Engineer: The target is a VapC45 PIN-like domain protein from Actinomycetes: MAARAGEERFFADESVLGVGKALTIARRDTIHTGHVLIPEVPLGAKDPEWIPIVASKGLVALGRDGKMRTRPGERELIIEHKLRVIRIGDKRDLNGWDMLVRFVRYWGAIEEEITRRGEGPWFLSLMPDGLHEWQLRP

The starting design is a 75-residue minibinder: MSDENLDLFGIPLTKKQSKKLAKILKDLRKERIAIVEDESLSDKEIDKKLDKLFKKYDDKVQKFEESAEKENEKQ

Predicted complex (target, then binder):
Amino acid sequence: MAARAGEERFFADESVLGVGKALTIARRDTIHTGHVLIPEVPLGAKDPEWIPIVASKGLVALGRDGKMRTRPGERELIIEHKLRVIRIGDKRDLNGWDMLVRFVRYWGAIEEEITRRGEGPWFLSLMPDGLHEWQLRP
Amino acid sequence: MSDENLDLFGIPLTKKQSKKLAKILKDLRKERIAIVEDESLSDKEIDKKLDKLFKKYDDKVQKFEESAEKENEKQ
Repeated sequence: MAARAGEERFFADESVLGVGKALTIARRDTIHTGHVLIPEVPLGAKDPEWIPIVASKGLVALGRDGKMRTRPGERELIIEHKLRVIRIGDKRDLNGWDMLVRFVRYWGAIEEEITRRGEGPWFLSLMPDGLHEWQLRP
Repeated sequence: MSDENLDLFGIPLTKKQSKKLAKILKDLRKERIAIVEDESLSDKEIDKKLDKLFKKYDDKVQKFEESAEKENEKQ
């Protein structure tokens, strides 16, 4: 809705779908799983389906860690497709509002890291005190 | 829950309630930008103002959520 075709820069994965919807309302550059501007990635899309598509569109992926930082095979896909990833990584039980605030609070730092790092692959953990790089290689 | 509902807190919102929340989020964005782009503020002053801003919006969002739950109970 708020996003315009060709202006999208960020993709919120299903782990933060509510945050993604909120960011779409507040920004023109953010879309999410199931968004009309990325019909190739419906709700329920698996990593081998959405990662190549999101990466090929040049989008930075926003999300949160699950039980493990990455699911089996996910790190390889991120590396192979040069995906740029930012995920909330702390273990606290954050609700959607808390996660939204975390992204909004550090959005300036996010923009700076995107500019400094350029091309992926890279993975940043968004912790209470800011962004921290997580090593993708074994 | 419907795709037309903004489900930020795990509660279903009507389309009207989603519009109210969207306005709150847009206002938050505007106030944050005004703080971080104010060249007269030091980094420490910006951090303090952002803490106050997010606390203010925690209160606003909590009141919004309580109001939305009460409206939904009447239906």

Where does it sit?

Analyst: Against two helical stretches of the target, one carrying Lys21, Ala22, Ile25 and Ala26, the other Trp97, Leu100, Val101, Val104 and Arg105. The binder meets them with an N-terminal loop and two helices. All structures and binding effects here are computed, not observed.

Engineer: The starting design is our reference. Its Asp51, in helix 2, forms a salt bridge with target Arg105. Is Asp51Tyr likely to hurt the interaction?

Analyst: No, predicted binding stays about the same, so the reference stands. The mutant sits differently, with Tyr51 against target Pro72, so this says little about the bridge's value in the original pose.

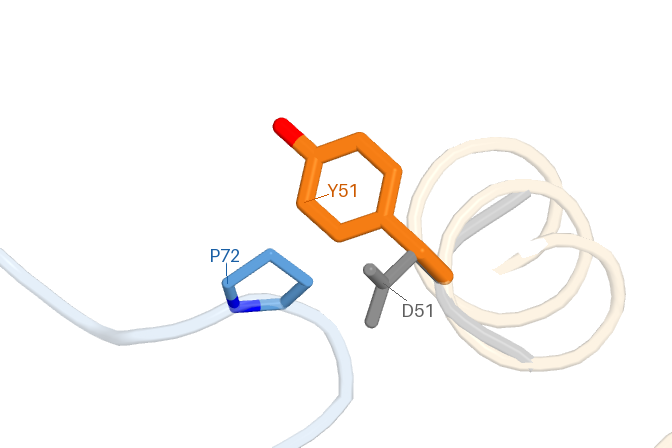
Asp51Tyr by target Pro72, with the old binder laid onto the new pose, the old side chain gray, the new orange and target residues blue. These views use one predicted model apiece and draw its polar contacts as dashes; the text goes by what most predictions agree on, which may be fewer bonds.

Engineer: Binder Asp7, in the loop, grazes target Gly18, while Asp58, in helix 2, hydrogen-bonds to target Trp97. With Asp7Leu/Asp58Trp, would the binder hold on more firmly?

Analyst: No, less firmly, by prediction, and it has no dependable pose. Tryptophan cannot accept that hydrogen bond as aspartate does, though either substitution could be responsible.

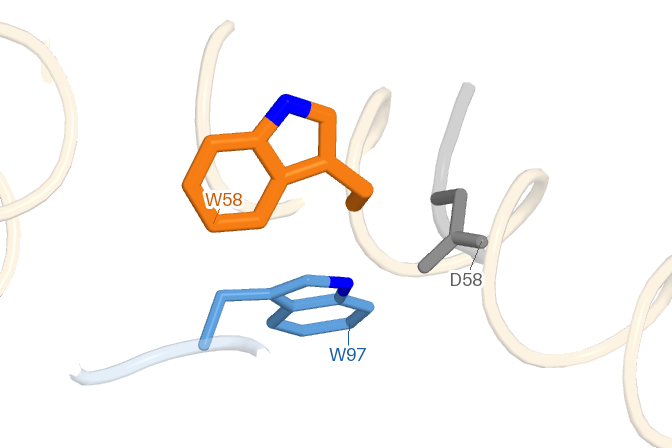
Asp58Trp beside target Trp97.

Engineer: What happens to binding when Asp58Ser alone changes that partner of target Trp97?

Analyst: It likely goes down, and the placement becomes uncertain. Serine can hydrogen-bond, but is shorter and uncharged, so it may be a poor partner for the indole NH.

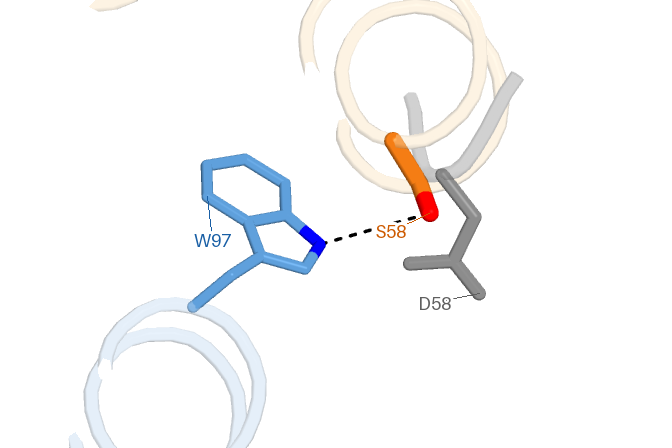
Asp58Ser beside target Trp97.

Engineer: Binder Leu8 lies against target Gly96 and Trp97, Arg32 in helix 1 against target Val104, and Leu50 brushes target Arg105. Does Leu8Trp/Arg32Glu/Leu50His outperform the reference?

Analyst: No, it is predicted to underperform, with no reliable pose. Tryptophan may crowd the space leucine fills, but the charge reversal and the histidine could also contribute.

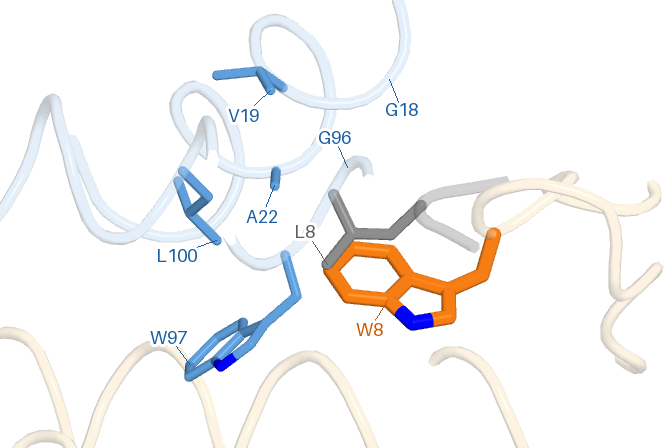
Leu8Trp among target Gly18, Val19, Ala22, Gly96, Trp97 and Leu100.

Engineer: Binder Val61 rests on target Trp97, one turn from the hydrogen-bonding Asp58. Is Asp58Ile/Val61Leu likely to hurt?

Analyst: Yes, it likely does, and no clear pose emerges. Isoleucine removes the acceptor, which fits the serine result. The larger leucine's share is unknown.

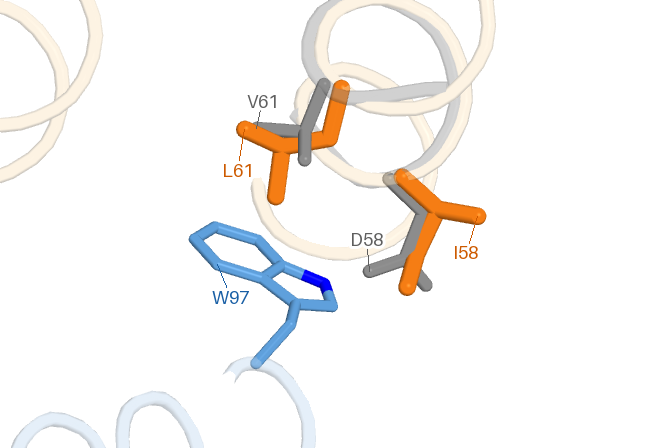
Asp58Ile/Val61Leu at target Trp97, with the mutant laid onto the earlier pose.

Engineer: Binder Asp7 only skims target Gly18. Would Asp7Gly give a firmer hold?

Analyst: No, the predicted hold is weaker and the pose uncertain. So faint a contact doesn't explain that. Glycine may loosen the loop that positions binder Leu6 and Leu8.

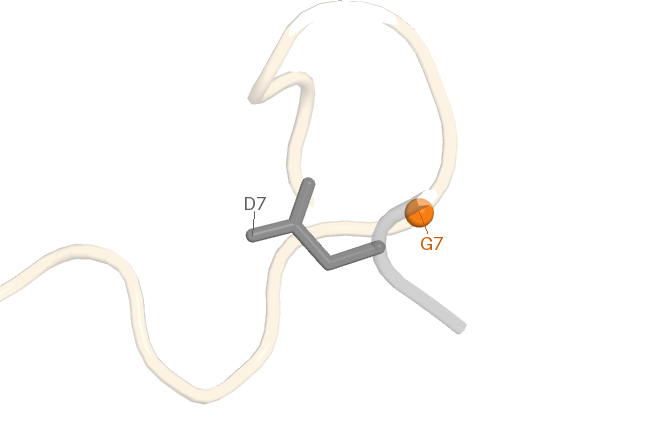
Asp7Gly laid onto the earlier pose, with no target residue near enough to draw.

Engineer: Binder Asp3 brushes target Lys21, Leu8 meets target Gly96 and Trp97, and Ala22 in helix 1 touches target Ile25. What happens with Asp3Tyr/Leu8Gln/Ala22Gln?

Analyst: Binding likely drops, and the binder has no settled position. Two polar amides replace nonpolar contacts, plausibly at a cost in desolvation, but no substitution is isolated.

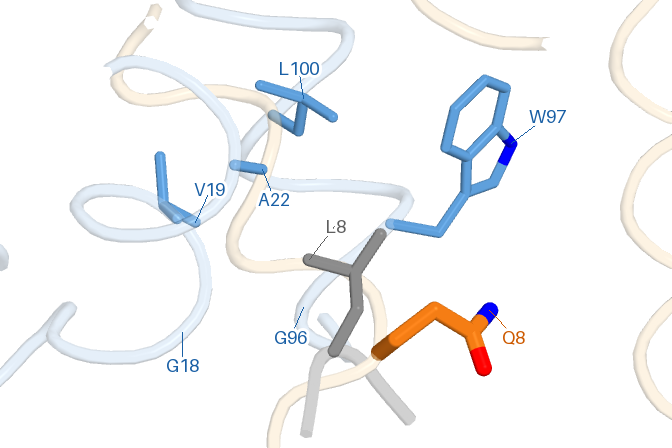
Leu8Gln near target Gly96, Trp97 and Leu100, with the mutant laid onto the earlier pose.

Engineer: Binder Leu6 covers target Lys21, Ala22 and Ile25, while Leu25 in helix 1 meets target Ala22 and Leu100. Does Leu6Val/Leu25Lys beat the reference?

Analyst: No, it is computed to bind less well, without a trustworthy pose. Valine shortens the reach and lysine brings charge to a greasy patch. Either might do harm.

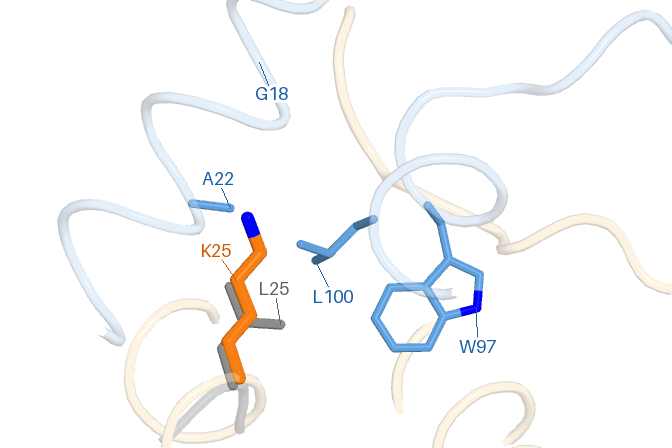
Leu25Lys near target Ala22, Trp97 and Leu100, with the mutant laid onto the earlier pose.

Engineer: Binder Phe54, in helix 2, lies across target Val101, Val104 and Arg105. Is Phe54Leu likely to hurt?

Analyst: No, it should help greatly, and this mutant becomes the reference. Leu54 keeps the contacts with Val101 and Arg105 but loses Val104, so added contact isn't the explanation. Perhaps the smaller side chain lets the helix seat more comfortably than a rigid ring does.

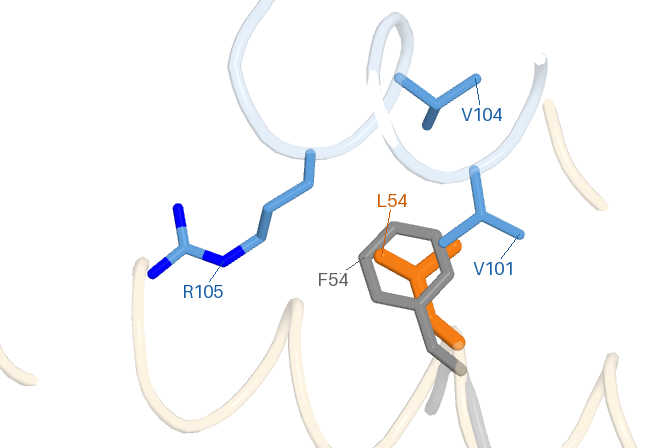
Phe54Leu against target Val101, Val104 and Arg105.

Engineer: Binder Arg32 now only grazes target Val104, Trp107 and Gly108. Leu6 sits by target Ile25, and Asp58 still bonds to target Trp97. Would Leu6Val/Arg32Tyr/Asp58Glu hold more firmly?

Analyst: No, far less firmly in the prediction, and the pose is unresolved. Glutamate keeps the charge but may overreach the hydrogen bond, and valine may fall short of its partners. The three effects can't be separated.

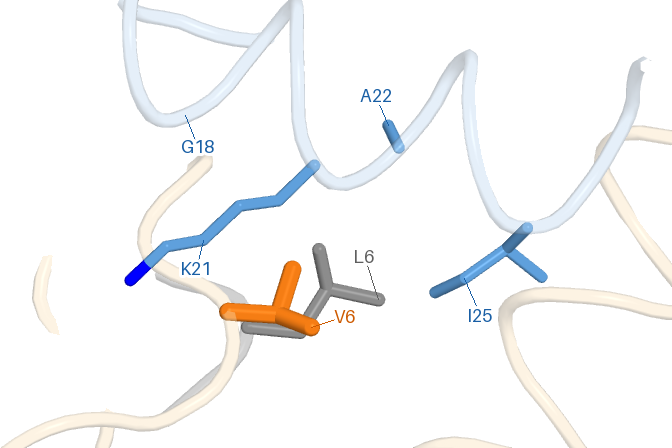
Leu6Val beside target Gly18, Lys21, Ala22 and Ile25.

Engineer: Binder Lys26 leans on target Ile25, and Leu54 on target Val101 and Arg105. What happens with Lys26Glu/Leu54Phe?

Analyst: Binding likely falls sharply, leaving no credible pose. Restoring phenylalanine undoes the earlier gain and may be explanation enough, so the glutamate's effect stays unclear.

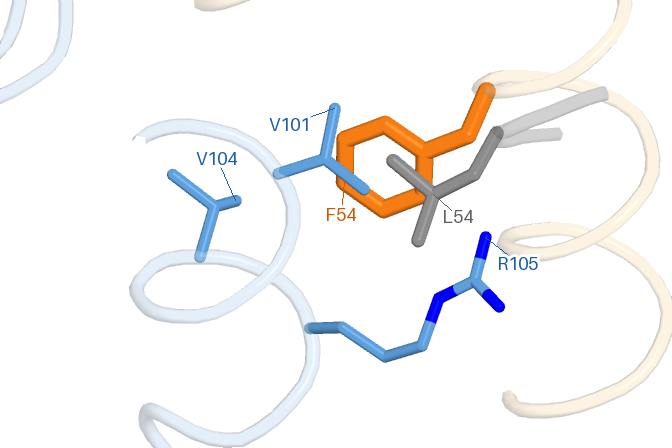
Leu54Phe against target Val101, Val104 and Arg105.

Engineer: Take binder Arg32, lightly touching the target near Val104, and Leu54, on target Val101 and Arg105. Does Arg32Gln/Leu54Pro outperform the reference?

Analyst: No, it is predicted to do far worse, with its placement in doubt. Proline lacks the backbone NH a helix needs and probably distorts helix 2, although glutamine may contribute.

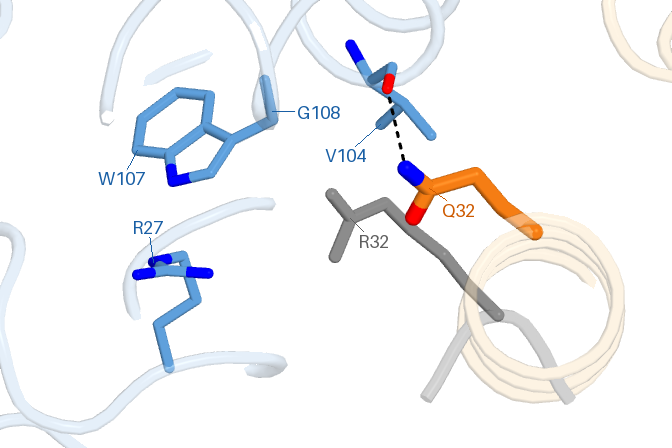
Arg32Gln near target Arg27, Val104, Trp107 and Gly108.

Engineer: Binder Val61 contacts target Trp97. Is Val61Gly likely to hurt?

Analyst: Yes, likely by a lot, and no dependable pose remains. Glycine strips nonpolar cover from the indole and favors helices poorly, and both may matter.

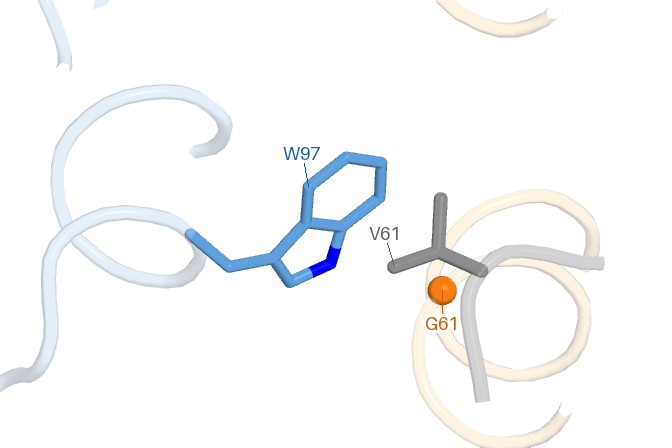
Val61Gly beside target Trp97.

Engineer: In the binder's loop, Asp3 now skims target Ile25, and Glu4 has no lasting target contact. Would Asp3Glu/Glu4Tyr hold more firmly?

Analyst: Yes, it is predicted to, and it becomes the reference, with Leu54 retained. Neither new residue touches the target consistently, so contacts don't account for the gain. The loop's shape or reduced negative charge might.

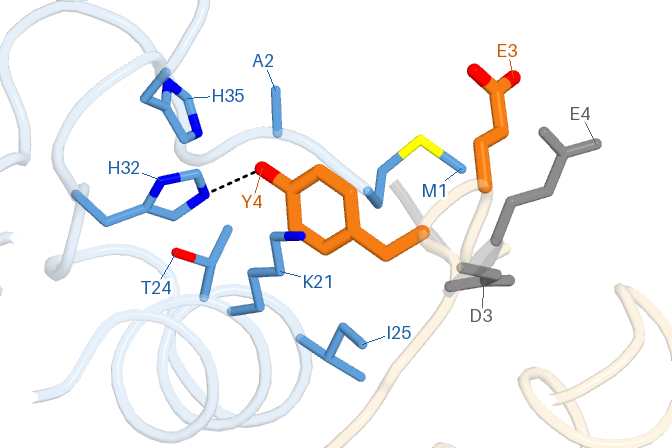
Asp3Glu/Glu4Tyr with target Lys21, Thr24, Ile25, His32 and His35.

Engineer: Binder Arg29, in helix 1, touches target Ala26 and hydrogen-bonds to its backbone, close to the like-charged target Arg27. Binder Arg32 now bonds to target Val104's backbone. What happens with Arg29Met/Arg32Ile?

Analyst: Binding likely goes down steeply. Met29 lies against target Arg27 and Val104, and Ile32 against Val104, but both backbone hydrogen bonds are gone. Removing the like-charge pairing apparently doesn't compensate, though neither substitution can be blamed alone.

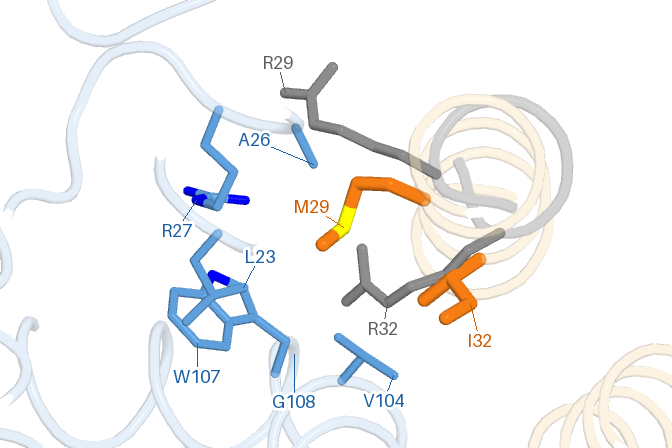
Arg29Met/Arg32Ile near target Ala26, Arg27 and Val104.

Engineer: Binder Tyr4 has no consistent target contact, and Asp51 bridges to target Arg105. Does Tyr4Arg/Asp51Arg outperform the reference?

Analyst: No, it is expected to underperform badly. Arg4 finds no lasting partner, and Arg51 presses against target Arg105. Trading attraction for repulsion is the likeliest cause, though losing Tyr4 may also count.

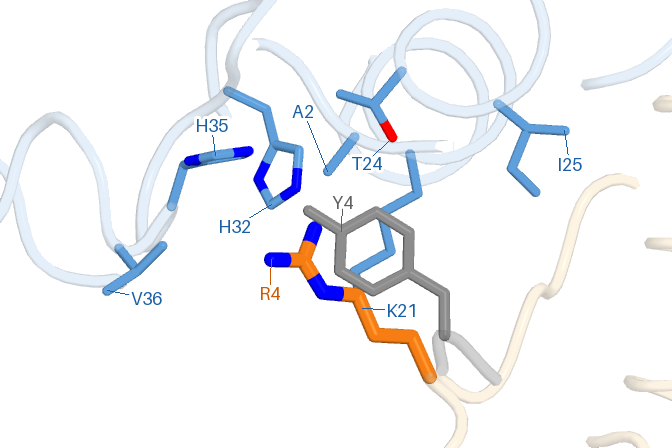
Tyr4Arg with target Lys21, Thr24, Ile25, His32 and His35.

Engineer: Binder Asn5 brushes target Lys21, Arg32 bonds to target Val104's backbone, and Asn72, in helix 2, makes no regular target contact. Is Asn5Asp/Arg32Tyr/Asn72Leu likely to hurt?

Analyst: No, it should help considerably, and it becomes the reference. Tyr32 trades the hydrogen bond for packing against Val104, Asp5 still only brushes Lys21, and Leu72 has no steady partner. Binder Arg29 gains contact with target Arg27, and Leu54 regains Val104. Better nonpolar cover of Val104 may help, as may an acid near Lys21, but none earns sole credit. Tyr32 also appears in the poorly rated Leu6Val/Arg32Tyr/Asp58Glu, so its companions seem to matter.

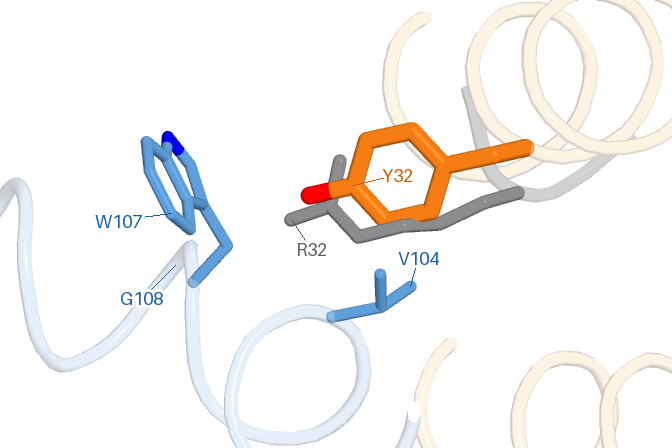
Arg32Tyr beside target Val104, Trp107 and Gly108.

Engineer: Which design is best overall?

Analyst: That one, carrying Asp3Glu/Glu4Tyr/Asn5Asp/Arg32Tyr/Phe54Leu/Asn72Leu: MSEYDLDLFGIPLTKKQSKKLAKILKDLRKEYIAIVEDESLSDKEIDKKLDKLLKKYDDKVQKFEESAEKELEKQ

It is predicted to bind far better than the start, with a confidently modelled interface. Here binder Tyr4 reaches target Ile25, Leu8 makes backbone hydrogen bonds with target Gly96 and Trp97, and Asp47 joins Asp51 in bridging to target Arg105.

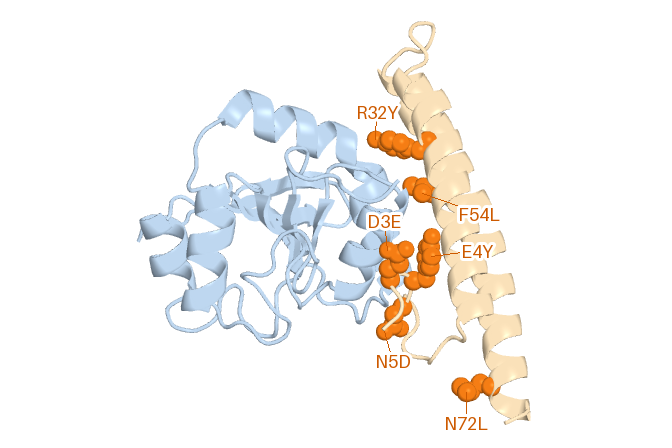
The whole final complex, with the target pale blue, the binder pale orange and side chains that differ from the start as orange spheres.

Engineer: So what does this target want from a binder?

Analyst: The predictions favor surrounding target Trp97 with binder Leu8, Leu28, Tyr57 and Val61, with Asp58 accepting its hydrogen bond. At target Val101 and Val104, they prefer leucine over phenylalanine at binder position 54, with Tyr32 alongside in the best combination. Around target Ala22 and Ile25, they favor nonpolar contact from binder Leu6 and Leu25, with Arg29 bonding to target Ala26's backbone. Acidic side chains at binder positions 47 and 51 suit target Arg105.

They disfavor serine at binder position 58 and glycine at 7 or 61, each shown by a single substitution. On the weaker evidence of combined substitutions, they also argue against other replacements for Asp58, proline in helix 2, polar residues at binder positions 8 and 25, stripping both arginines from helix 1 in favor of aliphatic side chains, and positive charge facing target Arg105.